# Reading the UspA interface, one side chain at a time

Let's begin with a proline. It sits beside a glycine, in a long loop rich in positive charge, on our target: the universal stress protein UspA from Halobacteria.

Here is the target: MRYLAATDGDQTNEVLLEYLEPRLRPADTVHVVQSFEGQGEAAVVEEDSDKYVRGREALDGLAERLGESADVRTHQLARGNEPHEDVLQFAHEHDVDEIVLGIRQRPGTKRALFGSTAEAVLQGADRPVVALPLPDS

And here is the starting minibinder, 94 residues long: GARAEYERLRREVPIAAAEYAELLASDEDPPTGKVIIKNADGNKIFVPADMAPGDPRPPGSEEMTYREFFLDMIARARAARIARLAELEAELAQ

In silico complex, binder last:
Amino acid sequence: MRYLAATDGDQTNEVLLEYLEPRLRPADTVHVVQSFEGQGEAAVVEEDSDKYVRGREALDGLAERLGESADVRTHQLARGNEPHEDVLQFAHEHDVDEIVLGIRQRPGTKRALFGSTAEAVLQGADRPVVALPLPDS
Amino acid sequence: GARAEYERLRREVPIAAAEYAELLASDEDPPTGKVIIKNADGNKIFVPADMAPGDPRPPGSEEMTYREFFLDMIARARAARIARLAELEAELAQ
Repeated sequence: MRYLAATDGDQTNEVLLEYLEPRLRPADTVHVVQSFEGQGEAAVVEEDSDKYVRGREALDGLAERLGESADVRTHQLARGNEPHEDVLQFAHEHDVDEIVLGIRQRPGTKRALFGSTAEAVLQGADRPVVALPLPDS
Repeated sequence: GARAEYERLRREVPIAAAEYAELLASDEDPPTGKVIIKNADGNKIFVPADMAPGDPRPPGSEEMTYREFFLDMIARARAARIARLAELEAELAQ
């Protein structure tokens, strides 16, 4: 199977690991994709430099753990699209069989079952999407 | 720190309880174009509504509505926040 595992940090990585490790076979391919939720503001860009570096470290750590079980490839997507568009386009381009992502509920938001990126992937995907519950915080 | 997390969760638990009560009072199930499958491990899989008939599923898999999925997610989040609050209360009482 070909998996797309979308991650935004360490909490999601732990959940992805717990899901994928017992399921992976040596012939499987896992594309670990970091999606960035852009604000578009200049001040956010400076702080996002640290997020890119920390995201790379977490991404590489997850890939090292999963690479014992399957062919794992890492990707930081910054194509200028909304993050969900990058994820969906990548899944199509690589003909992935299953998208795996984390979801969390945040109080006080009427749409916040998943956050905007996760909801948009779930709505727009033409293939199975596994939604893994993330811990609060 | 622990105090900051405690104060945040103390605010969030009542909000989450209100959202749960509001959804529970509603019987509307918004259309998604997806079928939601809960497998035996409790993981939720969103499958396009036009998926092929006879698609093999692991034993113990169940279909669920979007409303059932949302209620389950809120209930899980409520339980986790309450449990974490109890842990923080014990820690901060030291």

Every structure and binding outcome you will meet is computed, not measured.

That proline is the target's Pro107, and the binder's first helix lies against its loop. The binder's second strand pairs with a target strand at Val129 and Ala131, while its second helix covers target Ile103, Leu113 and Pro133. We compare each mutant with the running best, initially the starting design.

## Phe46→Leu

We evaluate Phe46→Leu for its effect on binding, and the prediction is unfavorable. On the binder's second strand, Phe46 rests against target Leu122 and Ala131 while its backbone hydrogen-bonds to Val129. With leucine, the binder cannot be placed reliably. Leucine is still hydrophobic, so the ring's size and shape probably matter. We keep phenylalanine.

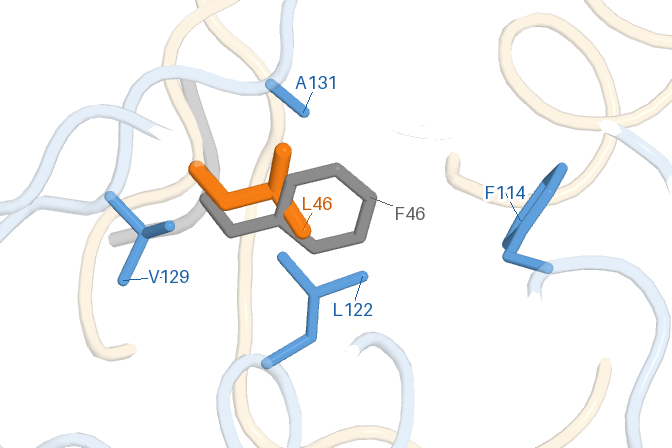
Phe46→Leu, with the old side chain gray, the new one orange, and target Phe114, Leu122, Val129 and Ala131 blue. Throughout, dashed lines are the polar contacts of just the one model drawn; the text follows the consensus of the predictions, so the two can differ.

## Met73→Val

Met73→Val, placed in the running best, shifts predicted binding unfavorably. Methionine reaches from the second helix to target Ile103 and Pro133; the valine mutant has no convincing docked arrangement. A short, branched side chain presumably cannot span that distance, and valine also suits helices less well. Methionine stays.

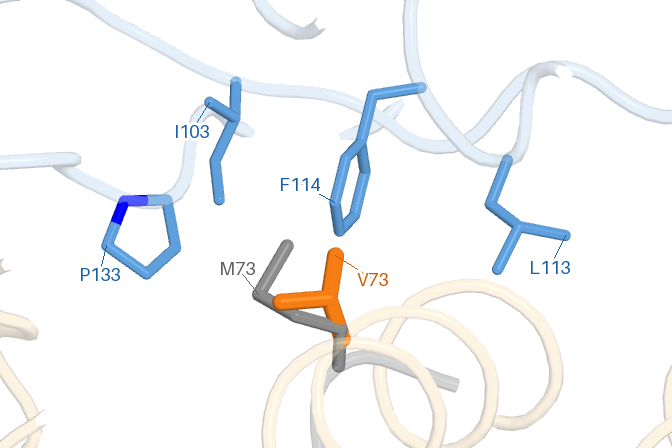
Met73→Val beside target Ile103, Leu113, Phe114 and Pro133.

## Ile15→Glu

Now Ile15→Glu on the binder: predicted binding is flat against the running best. This first-helix isoleucine only grazes target Gly108, and glutamate finds no lasting partner. Binder Arg81 also slips off target Pro107, apparently at little cost. We leave the swap behind.

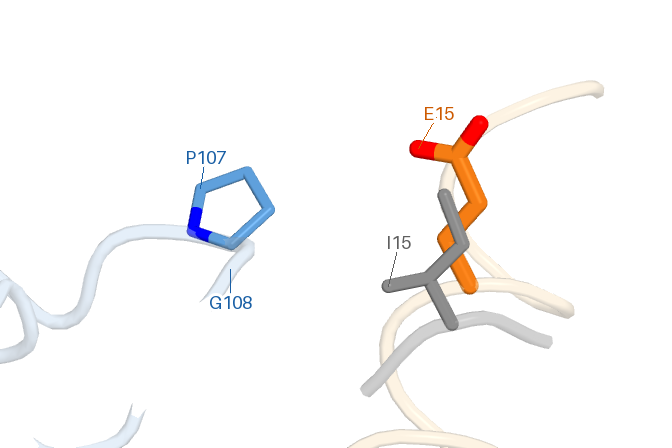
Ile15→Glu near target Pro107 and Gly108.

## Lys44→Phe

We assess Lys44→Phe next, and the computed call on binding is strongly favorable. Both residues hydrogen-bond through the second strand's backbone to target Ala131, but phenylalanine also lies against Pro133. Elsewhere, binder Glu19 gains contact with target Gly108, and binder Asn43 loses target Tyr19.

Aromatic rings pack well against proline, so the likely benefit is a nonpolar contact added to intact strand pairing. This mutant becomes the running best.

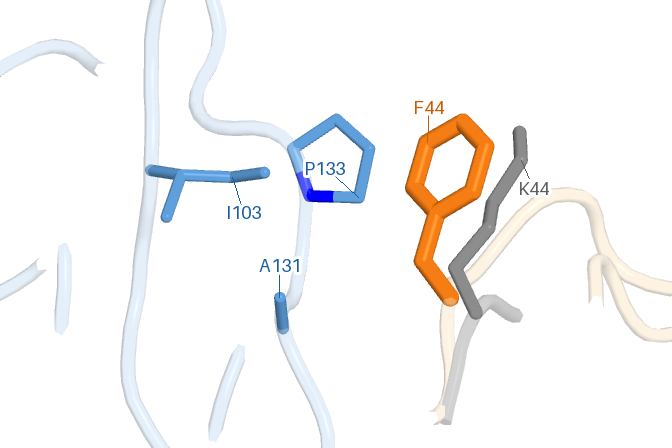
Lys44→Phe with target Ile103, Ala131 and Pro133.

## Glu19→Trp

Glu19→Trp, introduced into the running best, leaves predicted binding about where it was. From the first helix, glutamate hydrogen-bonds to target Gln105 and the backbone of Gly108 and Thr109. Tryptophan gives up those bonds but lies along the loop from Pro107 through Lys110. Broader packing seems to compensate, and we retain glutamate.

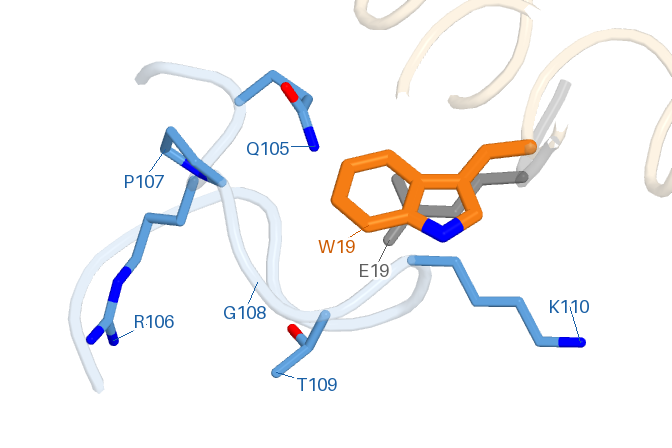
Glu19→Trp along the target loop from Gln105 to Lys110.

## Ala80→Glu

Ala80→Glu on the binder: modelled binding is level with the running best. Alanine, in the second helix, has no persistent target contact, whereas glutamate hydrogen-bonds to the backbone of target Asp136. Why no gain? Perhaps that bond merely replaces one with water. Alanine stays.

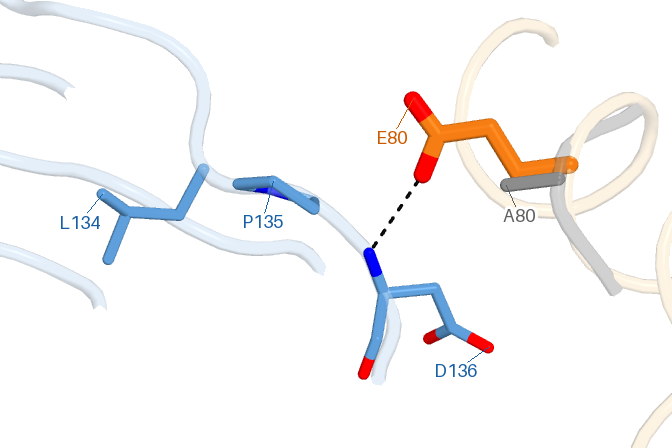
Ala80→Glu near target Leu134, Pro135 and Asp136.

## Phe70→Tyr

We evaluate Phe70→Tyr, and the binding prediction is neutral. This second-helix phenylalanine touches target Lys110 and Leu113. Tyrosine keeps Leu113 and hydrogen-bonds to the Lys110 backbone, while binder Phe46 loses its packing against target Ala131. It looks like an even trade, and we don't carry it forward.

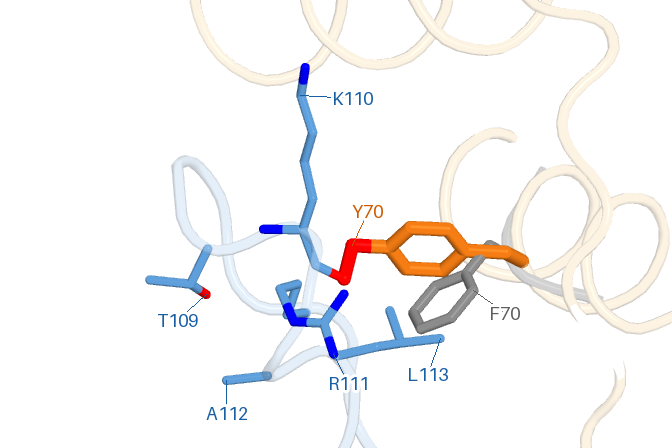
Phe70→Tyr beside target residues Thr109 through Leu113.

## Asn39→Glu

Placed in the running best, Asn39→Glu leaves expected binding essentially unchanged. Asparagine, on the first strand, just brushes target Arg23. You might expect an acid to pair with that arginine, but glutamate makes no stable target contact. We keep asparagine.

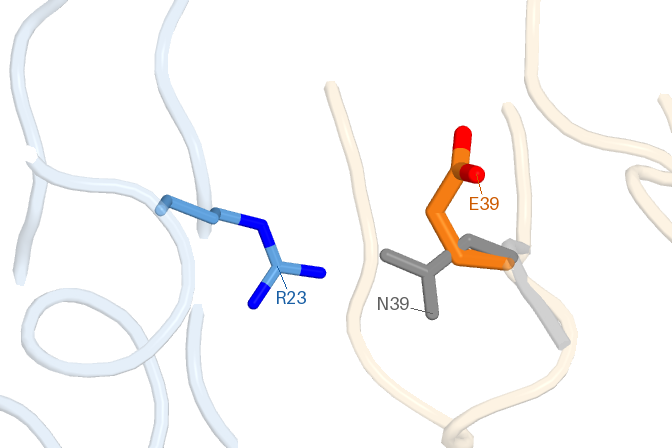
Asn39→Glu near target Arg23.

## Asn43→Tyr

With Asn43→Tyr on the binder, predicted binding is flat. This second-strand asparagine contacts target Leu132, and tyrosine extends the packing to Tyr19 and Val130. The contacts alone don't explain why covering more surface brings no benefit. The running best stands.

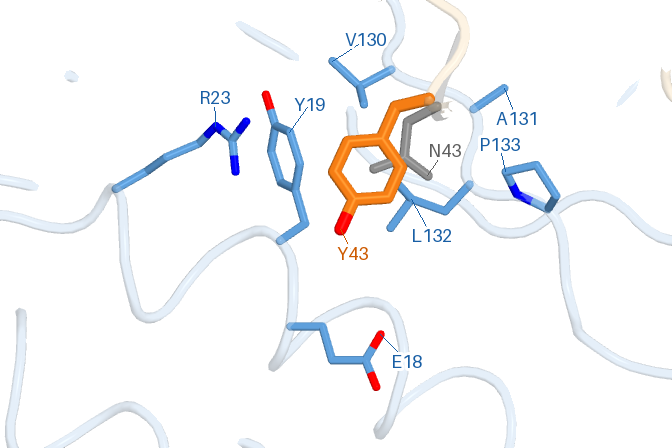
Asn43→Tyr among target residues including Tyr19, Val130 and Leu132.

## Ala16→Leu

We examine Ala16→Leu, and the computed call on binding is favorable. Alanine has no steady hold on the target from the first helix; leucine reaches our proline, Pro107. Along the same helix, Glu19 gains packing with target Lys110, and Leu23 with target Arg111, although binder Arg8 approaches the similarly charged target Arg106.

Leucine suits both a helix and proline's nonpolar ring, and it may help seat the helix along the loop. We carry it forward with Phe44 as the running best.

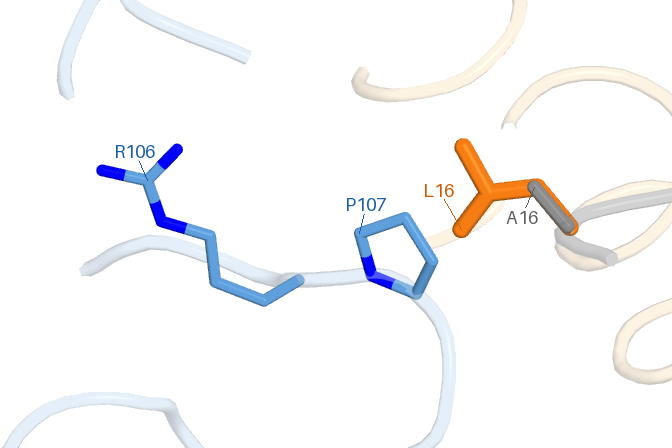
Ala16→Leu beside target Arg106 and Pro107.

## Asn39→Ile

Asn39→Ile, added to the running best, leaves modelled binding much as it was. Here the binder's asparagine has no regular partner, and isoleucine only skims target Tyr19 and Arg23, while binder Met73 loses target Arg104. Neither an acid nor a hydrophobic residue helps, suggesting a peripheral position. Asparagine remains.

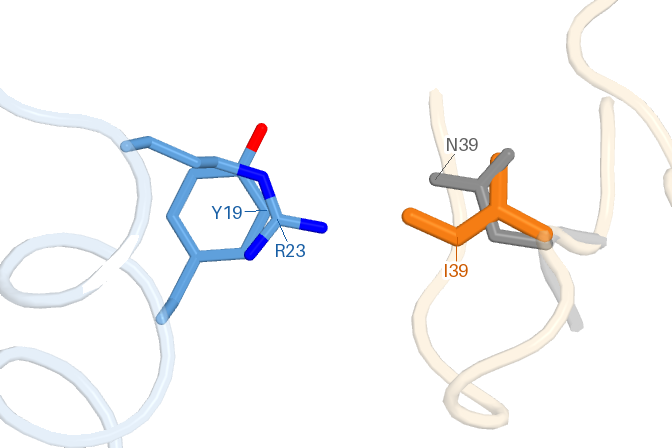
Asn39→Ile near target Tyr19 and Arg23.

## Ile15→Leu

Ile15→Leu on the binder: expected binding holds level. In the running best, Ile15 now rests on target Pro107, and leucine does likewise. Binder Glu19 picks up contact with that proline as binder Arg81 loses it. The two isomers seem interchangeable here, so isoleucine stays.

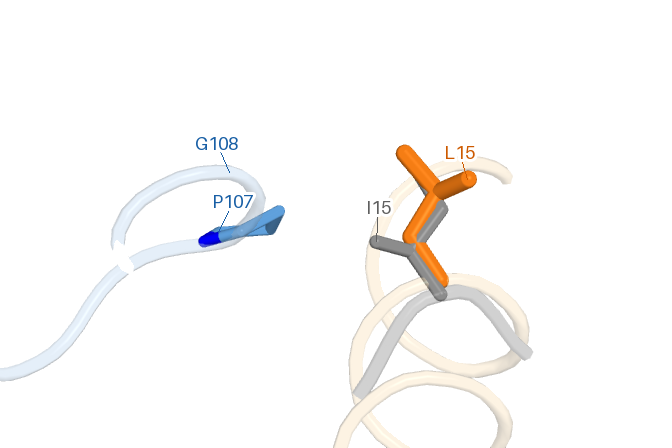
Ile15→Leu beside target Pro107 and Gly108.

## Asp41→Gln

We assess Asp41→Gln, and the predicted effect on binding is neutral. Aspartate, in a binder loop, forms a salt bridge with target Arg23, which glutamine scarcely reaches. Binder Ser26 also loses its hydrogen bond to target Arg111, but binder Arg8 moves away from target Arg106. Reduced repulsion might offset the losses. We keep aspartate.

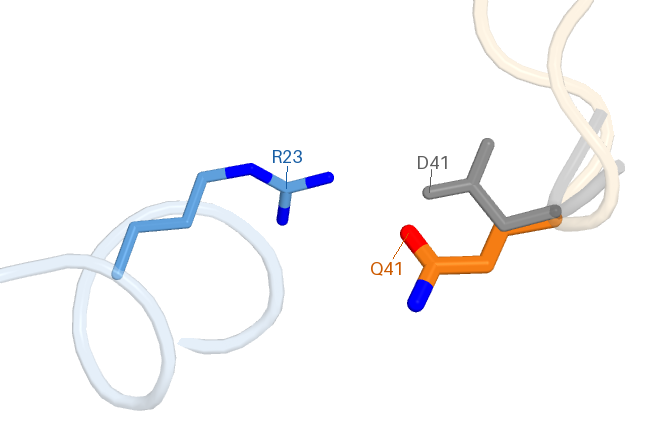
Asp41→Gln near target Arg23.

## Asp41→Trp

Asp41→Trp, set into the running best, also leaves predicted binding about where it was. The salt bridge gives way to a glancing touch on target Arg23, and binder Arg8 again separates from target Arg106. With such different replacements tolerated, the bridge appears dispensable. Still, nothing is gained, and aspartate remains.

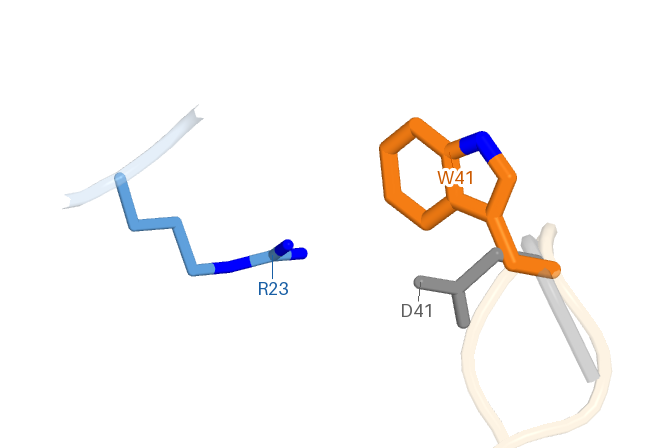
Asp41→Trp near target Arg23.

## Phe69→Glu

Phe69→Glu on the binder: predicted binding is sharply down against the running best. From the second helix, phenylalanine nestles against target Ile103 and Leu113. With glutamate, no trustworthy complex emerges. The likely problem is that we remove a large hydrophobic surface and put a charge against side chains that cannot compensate for it. Phenylalanine stays.

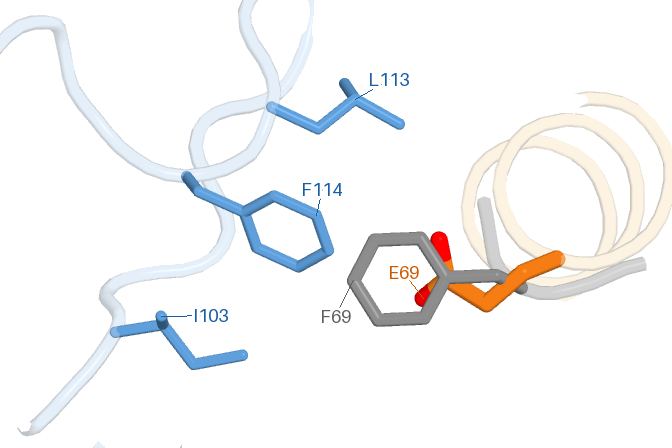
Phe69→Glu with target Ile103, Leu113 and Phe114.

## Glu19→Ile

We evaluate Glu19→Ile, and the binding prediction is unfavorable. Glutamate hydrogen-bonds to the target backbone at Gly108 and Thr109 and lies against Gly108 and Lys110. Isoleucine retains only Lys110. Binder Ile15 and Leu23 lose their loop contacts too, though binder Phe69 gains target Phe114.

Remember that tryptophan is tolerated without those hydrogen bonds. This position seems to need either polar bonds or broad packing along the loop, and isoleucine supplies neither. We retain glutamate.

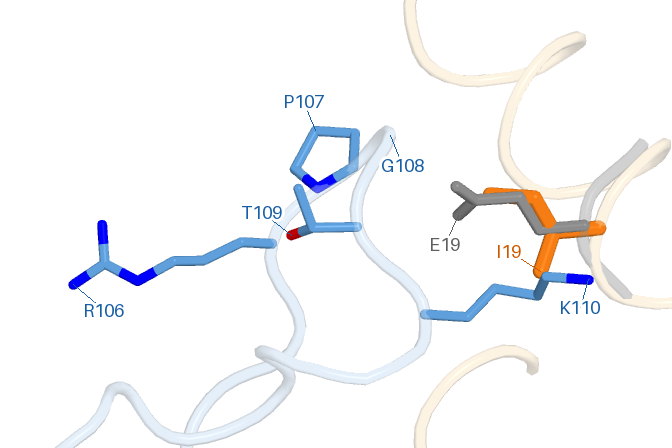
Glu19→Ile along target residues Arg106 through Lys110.

## Phe70→Gln

Phe70→Gln, placed in the running best, leaves computed binding roughly unchanged. The binder's ring now touches target Gln105, Arg111, Ala112 and Leu113; glutamine keeps only Leu113. Binder Glu22 loses its salt bridge to target Lys110, and binder Glu28 its backbone hydrogen bond to target Arg111. Binder Arg8 does withdraw from target Arg106, but the contacts don't fully explain this tolerance. We keep phenylalanine.

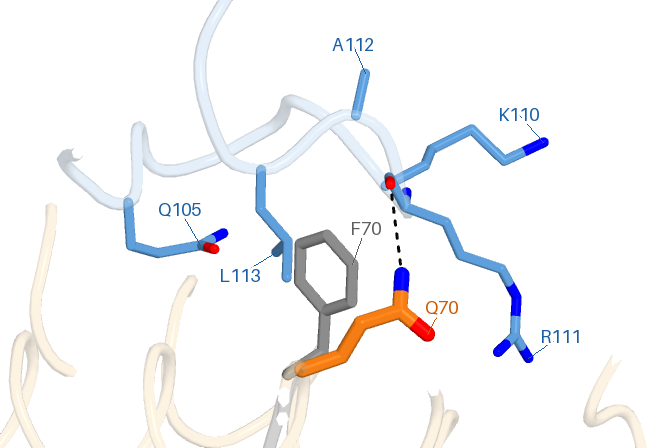
Phe70→Gln with target Gln105 and Lys110 through Leu113.

## Lys44→Phe + Ala16→Leu

The best design overall carries Lys44→Phe + Ala16→Leu. Its interface is modelled with confidence, and its predicted binding is far better than the start's.

Here is its sequence: GARAEYERLRREVPILAAEYAELLASDEDPPTGKVIIKNADGNFIFVPADMAPGDPRPPGSEEMTYREFFLDMIARARAARIARLAELEAELAQ

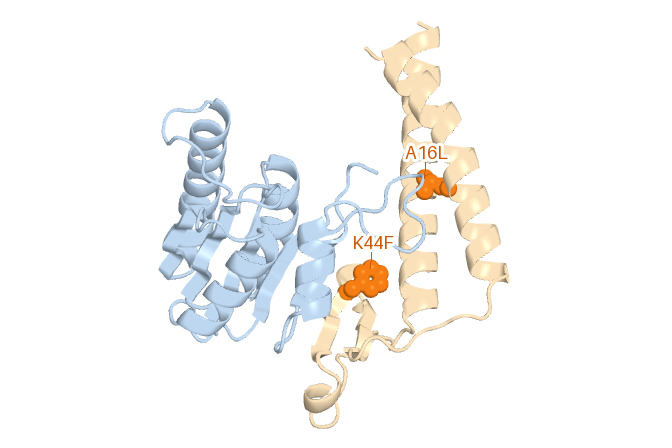
The whole complex, with the target pale blue, the binder pale orange, and binder Leu16 and Phe44 as orange spheres.

So what does this target want? The predictions favor a binder strand paired with target Val129 and Ala131 and carrying aromatic rings: Phe44 against target Pro133, and Phe46 against target Leu122. From the second helix, they favor hydrophobic side chains with reach, Phe69 and Met73, over the patch around target Ile103.

Along the target's loop, they favor leucine at binder position 16 to meet Pro107, and a residue at 19 that hydrogen-bonds to the backbone or packs broadly. Binder positions 15, 39, 41, 43, 70 and 80 tolerate the swaps tried without rewarding them, even where a new contact appears.

What they advise against is trimming Phe46 or Met73, putting an acid at 69, or leaving position 19 with a short hydrophobic side chain that engages little of the loop.